The target is a bacterial transcription regulator PadR N-terminal domain-containing protein.

Target sequence: MLSNTELMLLHLLHQDGNMSGYDINRLVEQRGFREWAEIGMTSIYVSLNKLAKKELVRAELDIAKKGKGPTPKKYFLLPAGTSHLKQEVENGIQALRLKDSRFRLCISALSILNREEQKVLFKERVIALKNRKHELEHTTYIAQGGEGLPQNVRWLFQYSFDALQMEVNFANSVLKDLSADS

Starting design: MSEEKKALAEKYVMEGMPIIPPGREEQYFDLVAEALLKKLSEFPDMSEDEMKEEIKKMLREVAK

The design is a 64-residue helical minibinder, and at the outset it has no reliably predicted position on the target. All structures and binding changes here come from computation rather than experiment. Each trial changes the baseline, meaning the best binder so far.

## Trial 1

Should P18K be a priority when choosing binders to make?

Result: Yes, predicted binding rises. Binder K18, in helix 1, makes no lasting contact with the target, yet the complex now has a defined pose. Proline disrupts helices, so removing it may steady the binder. P18K joins the baseline.

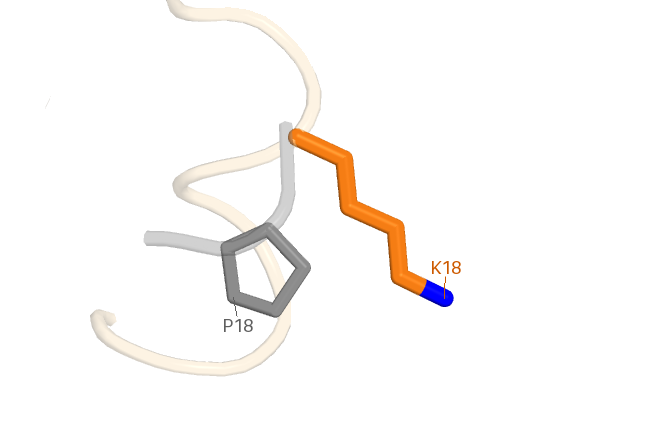
P18K, with no target residue near enough to draw; close-ups show old side chains in gray, new ones in orange and target residues in blue. Each close-up shows one of several predicted models, with close polar atoms joined by dashes; the discussion ignores those that don't recur across predictions.

## Trial 2

Suppose E26L were present. Would the binder be poorer?

Result: Yes, it is predicted to be poorer. Binder E26, in helix 2, hydrogen-bonds to target S20, forms a salt bridge with K65 and rests against Y22 and P72. Leucine can make neither polar bond, and the pose becomes uncertain. Those bonds apparently outweigh any repulsion from nearby target D23 and D62. E26 stays.

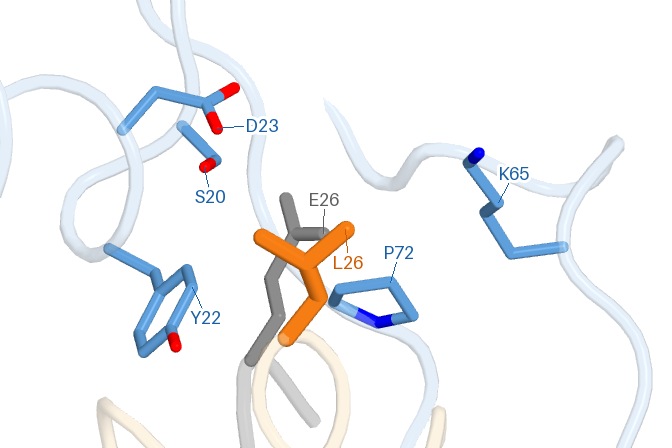
E26L with target S20, Y22, D23, K65 and P72.

## Trial 3

How does binding shift, if at all, with L36A?

Result: Predicted binding shifts sharply downward. Binder L36, in helix 2, lies against target T42, and with alanine no dependable pose emerges. The lost bulk probably supported the interface or the binder's fold. L36 stays.

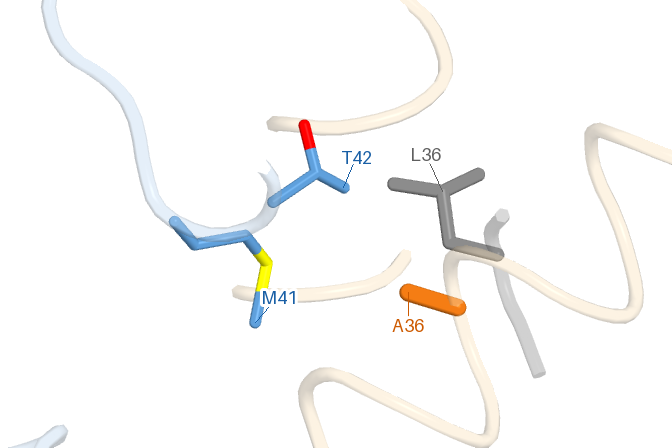
L36A, overlaid on the earlier pose, with target M41 and T42.

## Trial 4

How do D30E and L37Y rate as a pair of changes?

Result: Most likely neutral for predicted binding. In binder helix 2, position 30 trades packing against target Y45 for packing and a hydrogen bond with Y75. Tyrosine at 37 touches the same target residues as leucine: T42, Y45 and V46. Binder E10 loses a hydrogen bond to target T42, so gains and losses may cancel. Neither change is kept.

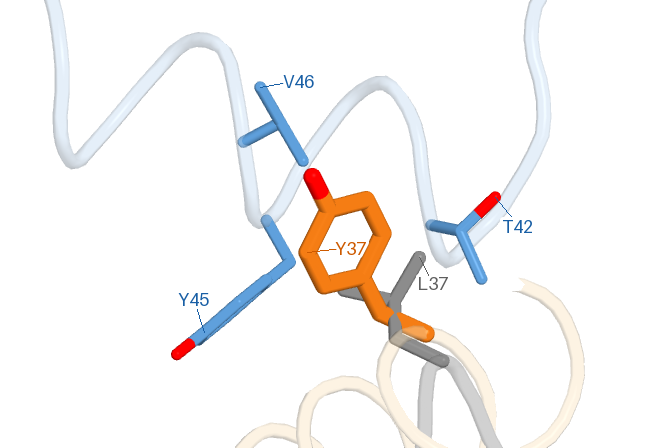
L37Y with target T42, Y45 and V46.

## Trial 5

What do I20L and E42K together do to affinity?

Result: They raise predicted affinity. Neither binder position, 20 in the loop or 42 in helix 2, touches the target consistently before or after, so contacts do not explain the gain. Both changes join the baseline.

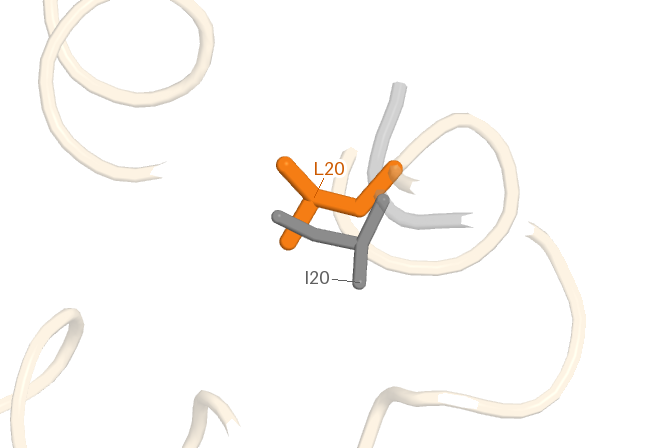
I20L, with no target residue near enough to draw.

## Trial 6

Is V13L worth synthesizing for tighter binding?

Result: No, it is predicted to bind far worse. Valine and leucine at this helix 1 position both contact target M41, leaving the loss without an evident cause. The larger leucine may fit the space poorly. V13 stays.

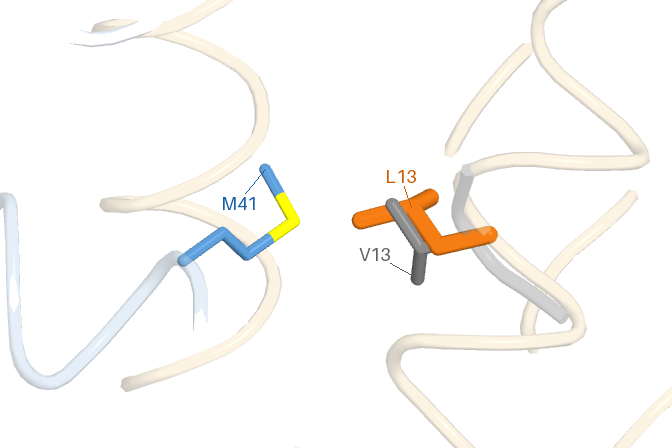
V13L with target M41.

## Trial 7

Does L36Q deserve priority?

Result: No, predicted binding falls steeply. Binder L36 contacts target T42, whereas glutamine leaves the pose unresolved. Since both a small and a polar replacement fare badly, the position probably needs hydrophobic bulk. L36 stays.

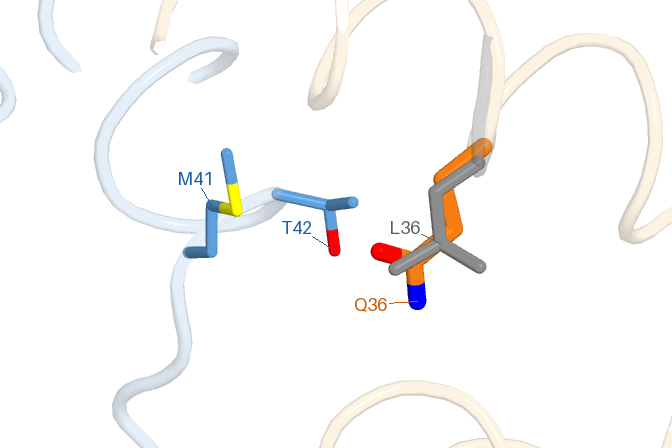
L36Q with target M41 and T42.

## Trial 8

With V13G, would the binder be poorer?

Result: Yes, much poorer in the prediction. Glycine removes the side chain that meets target M41 and tends to loosen helices, and the binder no longer docks reliably. Taken with V13L, this suggests a close fit for valine, which stays.

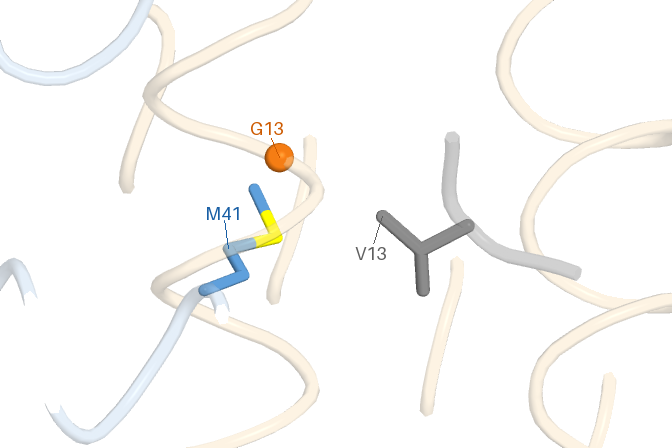
V13G, overlaid on the earlier pose, with target M41.

## Trial 9

Which way, if any, do M17Y and R24E move binding?

Result: Far downward, as modelled. Binder M17, in helix 1, only grazes target M41, while R24, in helix 2, lies against target K68 and hydrogen-bonds to its backbone. The variant has no settled pose. Losing arginine's hydrogen bond or adding tyrosine's bulk could be responsible. Neither change is kept.

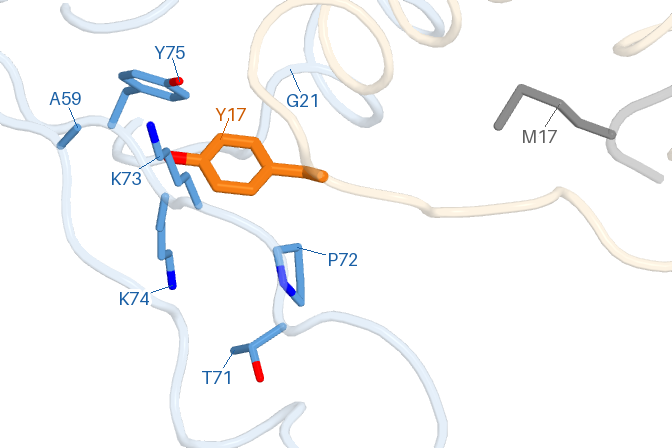
M17Y, overlaid on the earlier pose, with target G21, A59 and T71 through Y75.

## Trial 10

How does E25Q rate?

Result: Beneficial for predicted binding. Both side chains at this helix 2 position lean on target Y22, and binder R24 stops packing against target K68, so the contacts offer no clear reason. A neutral amide may suit the aromatic neighbor better than a charge does. E25Q joins the baseline.

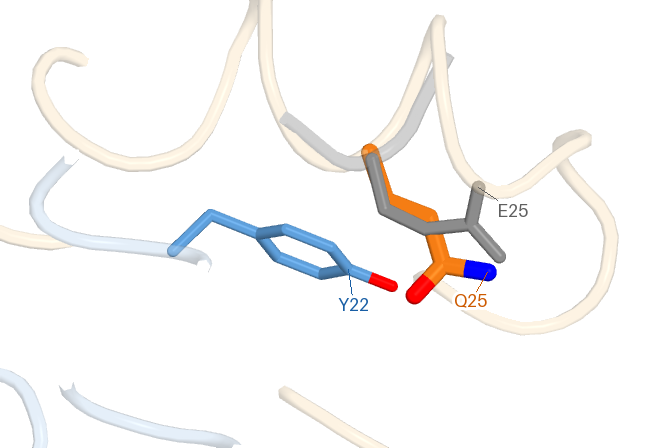
E25Q with target Y22.

## Trial 11

What do E10G and F29H do to affinity?

Result: They greatly lower predicted affinity. Binder E10, in helix 1, hydrogen-bonds to target T42 and the backbone of M41 and T42; glycine offers only a backbone bond to target N25. Binder F29, in helix 2, covers target G21, Y22, N25 and M41. Histidine keeps the first two and hydrogen-bonds to N25, but loses M41, as do binder M14 and V32. Either change could account for the drop, and neither is kept.

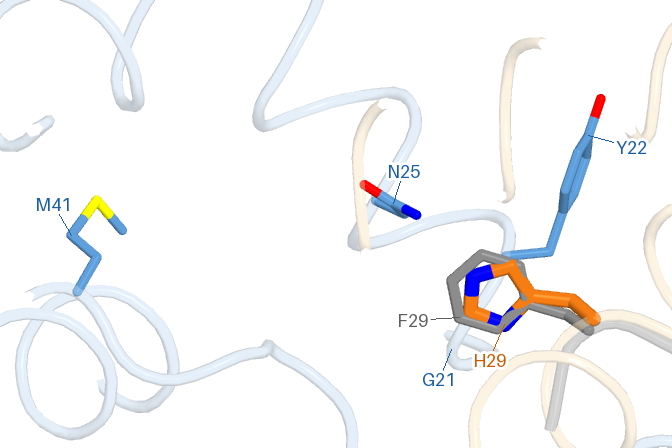
F29H with target G21, Y22, N25 and M41.

## Trial 12

Is M14Y worth making for tighter binding?

Result: No, much weaker binding is expected. Binder M14, in helix 1, sits against target M41, whereas tyrosine meets target Y22, N25, R26 and E29. The pose shifts, moving binder E10 from target G40 and M41 toward S43. The rigid ring may force a poorer fit than flexible methionine allows. M14 stays.

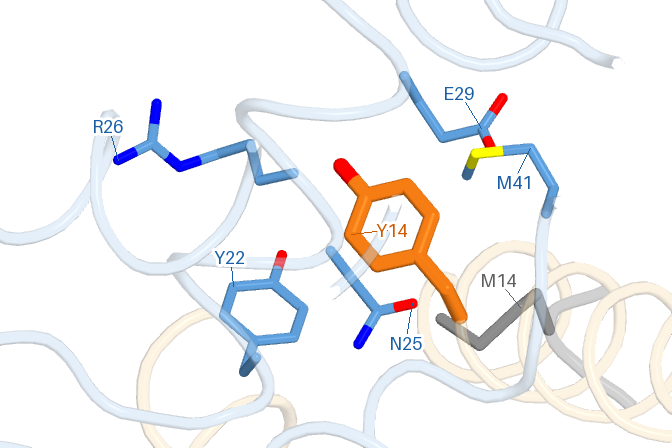
M14Y with target Y22, N25, R26, E29 and M41.

## Trial 13

Should K6E with A33M be a priority?

Result: Yes, predicted binding rises. In binder helix 1, K6 only brushes target T42, while E6 packs against V46. In helix 2, A33 touches target M41 and Y45, and M33 just Y45. Binder A7 gains contact with target M41 and T42, and E10 leaves target G40 and M41 and hydrogen-bonds to N25. This reseating may explain the gain, though neither change can be credited alone. Both join the baseline.

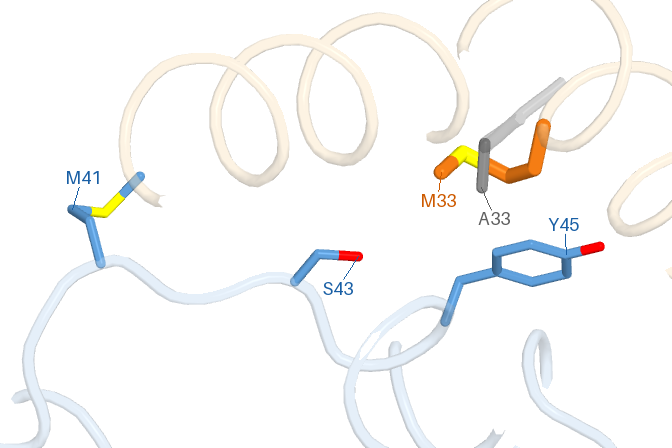
A33M with target M41, S43 and Y45.

## Trial 14

Suppose L8Q and E10M were present. Would the binder be poorer?

Result: Yes, predicted to be far poorer. Binder L8, in helix 1, skims target M41, and glutamine loses that touch. Binder E10 now hydrogen-bonds to target N25, S43 and the backbone of I44 and Y45, but methionine merely rests against N25. Losing this network is the likelier cause, although L8Q may contribute. Neither change is kept.

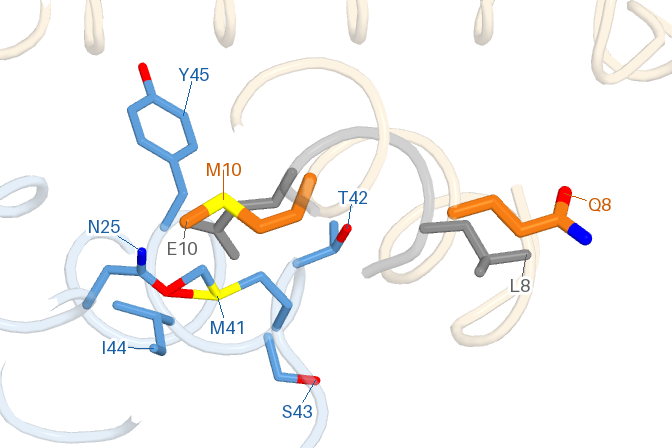
E10M and L8Q with target N25 and M41 through Y45.

## Trial 15

How does binding shift, if at all, with A7Y and F29L?

Result: Predicted binding shifts far downward. Binder A7, in helix 1, fits against target M41 and T42, while tyrosine finds no stable contact. Leucine at 29 keeps target Y22 and Y45 but exchanges G21 for M41. The pose moves, and binder E10 loses target N25. Crowding at 7 or the missing ring at 29 could be the cause. Neither change is kept.

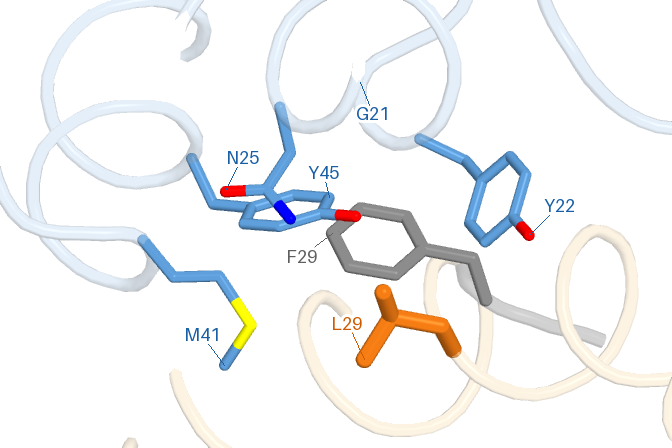
F29L with target G21, Y22, N25, M41 and Y45.

## Trial 16

How do Q25F and E26V rate together?

Result: Very harmful to predicted binding. Phenylalanine at binder position 25 still touches target Y22 but cannot make glutamine's hydrogen bond to it. Valine at 26 retains target Y22 and P72 while losing the bonds to S20 and K65. As with E26L, hydrophobic contact seems a poor substitute for polar pairing here. Neither change is kept.

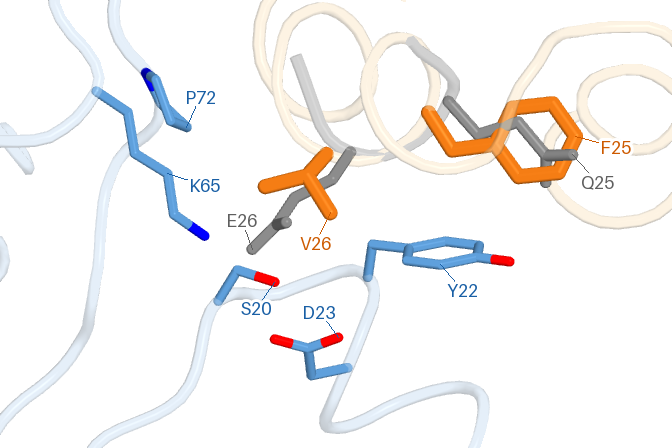
E26V and Q25F with target S20, Y22, D23, K65 and P72.

## Trial 17

What do E3K and E10D do to affinity?

Result: They lower predicted affinity sharply. Binder E3, in helix 1, lightly touches target M41, T42 and K50, and lysine loses those contacts. Aspartate at 10 hydrogen-bonds to target M41 and T42 instead of N25 and S43 through Y45, while binder E6 and A7 lose their former partners. Aspartate may be too short for glutamate's site, though the charge reversal at 3 could also matter. Neither change is kept.

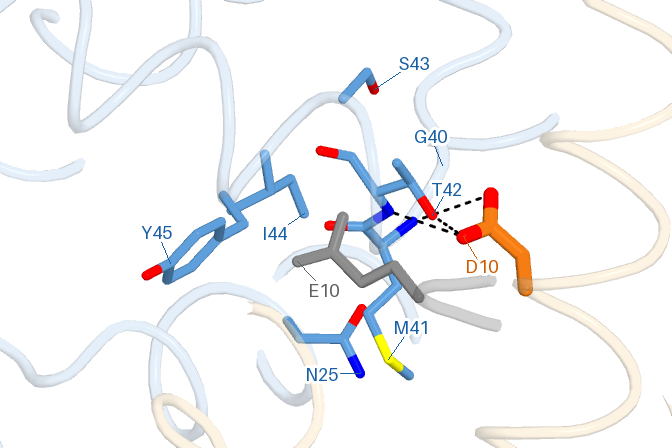
E10D with target N25 and G40 through Y45.

## What the target wants

The best design is the one from trial 13, carrying K6E, P18K, I20L, E25Q, A33M and E42K. Its predicted binding is far better than the start's, and its interface is modelled with confidence.

Final design: MSEEKEALAEKYVMEGMKILPPGRQEQYFDLVMEALLKKLSKFPDMSEDEMKEEIKKMLREVAK

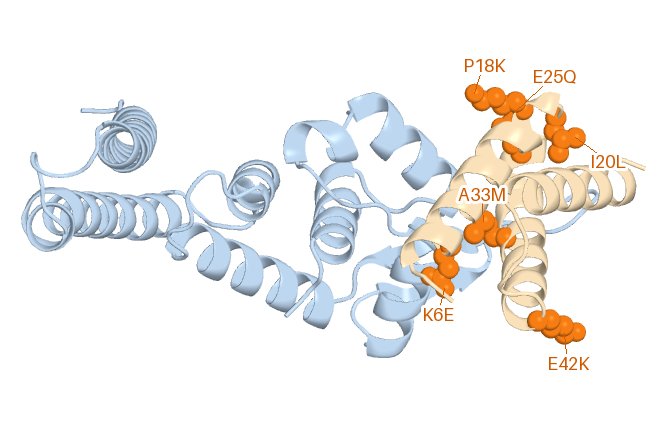
The final complex, with the target pale blue, the binder pale orange and changed side chains as orange spheres.

The predictions favor two glutamates on the binder: E10 for target N25, S43 and the I44 and Y45 backbone, and E26 for target S20 and K65. Every variant replacing either fares worse, although only E26 is changed alone.

Between those sites, binder F29 lays an aromatic ring against target G21, Y22 and Y45. Neutral, polar Q25 and flexible M14 also meet target Y22, while D30, M33 and L37 surround Y45. At the edges, small binder A7 fits against target M41 and T42, E6 meets V46, and Q27 and Y28 engage the loop around target P70.

The predictions also favor keeping valine at binder position 13 and leucine at 36, though neither steadily contacts the target in the final model. They argue against proline at 18, tyrosine at 14, and hydrophobic replacements for the hydrogen-bonding side chains at 10, 25 and 26.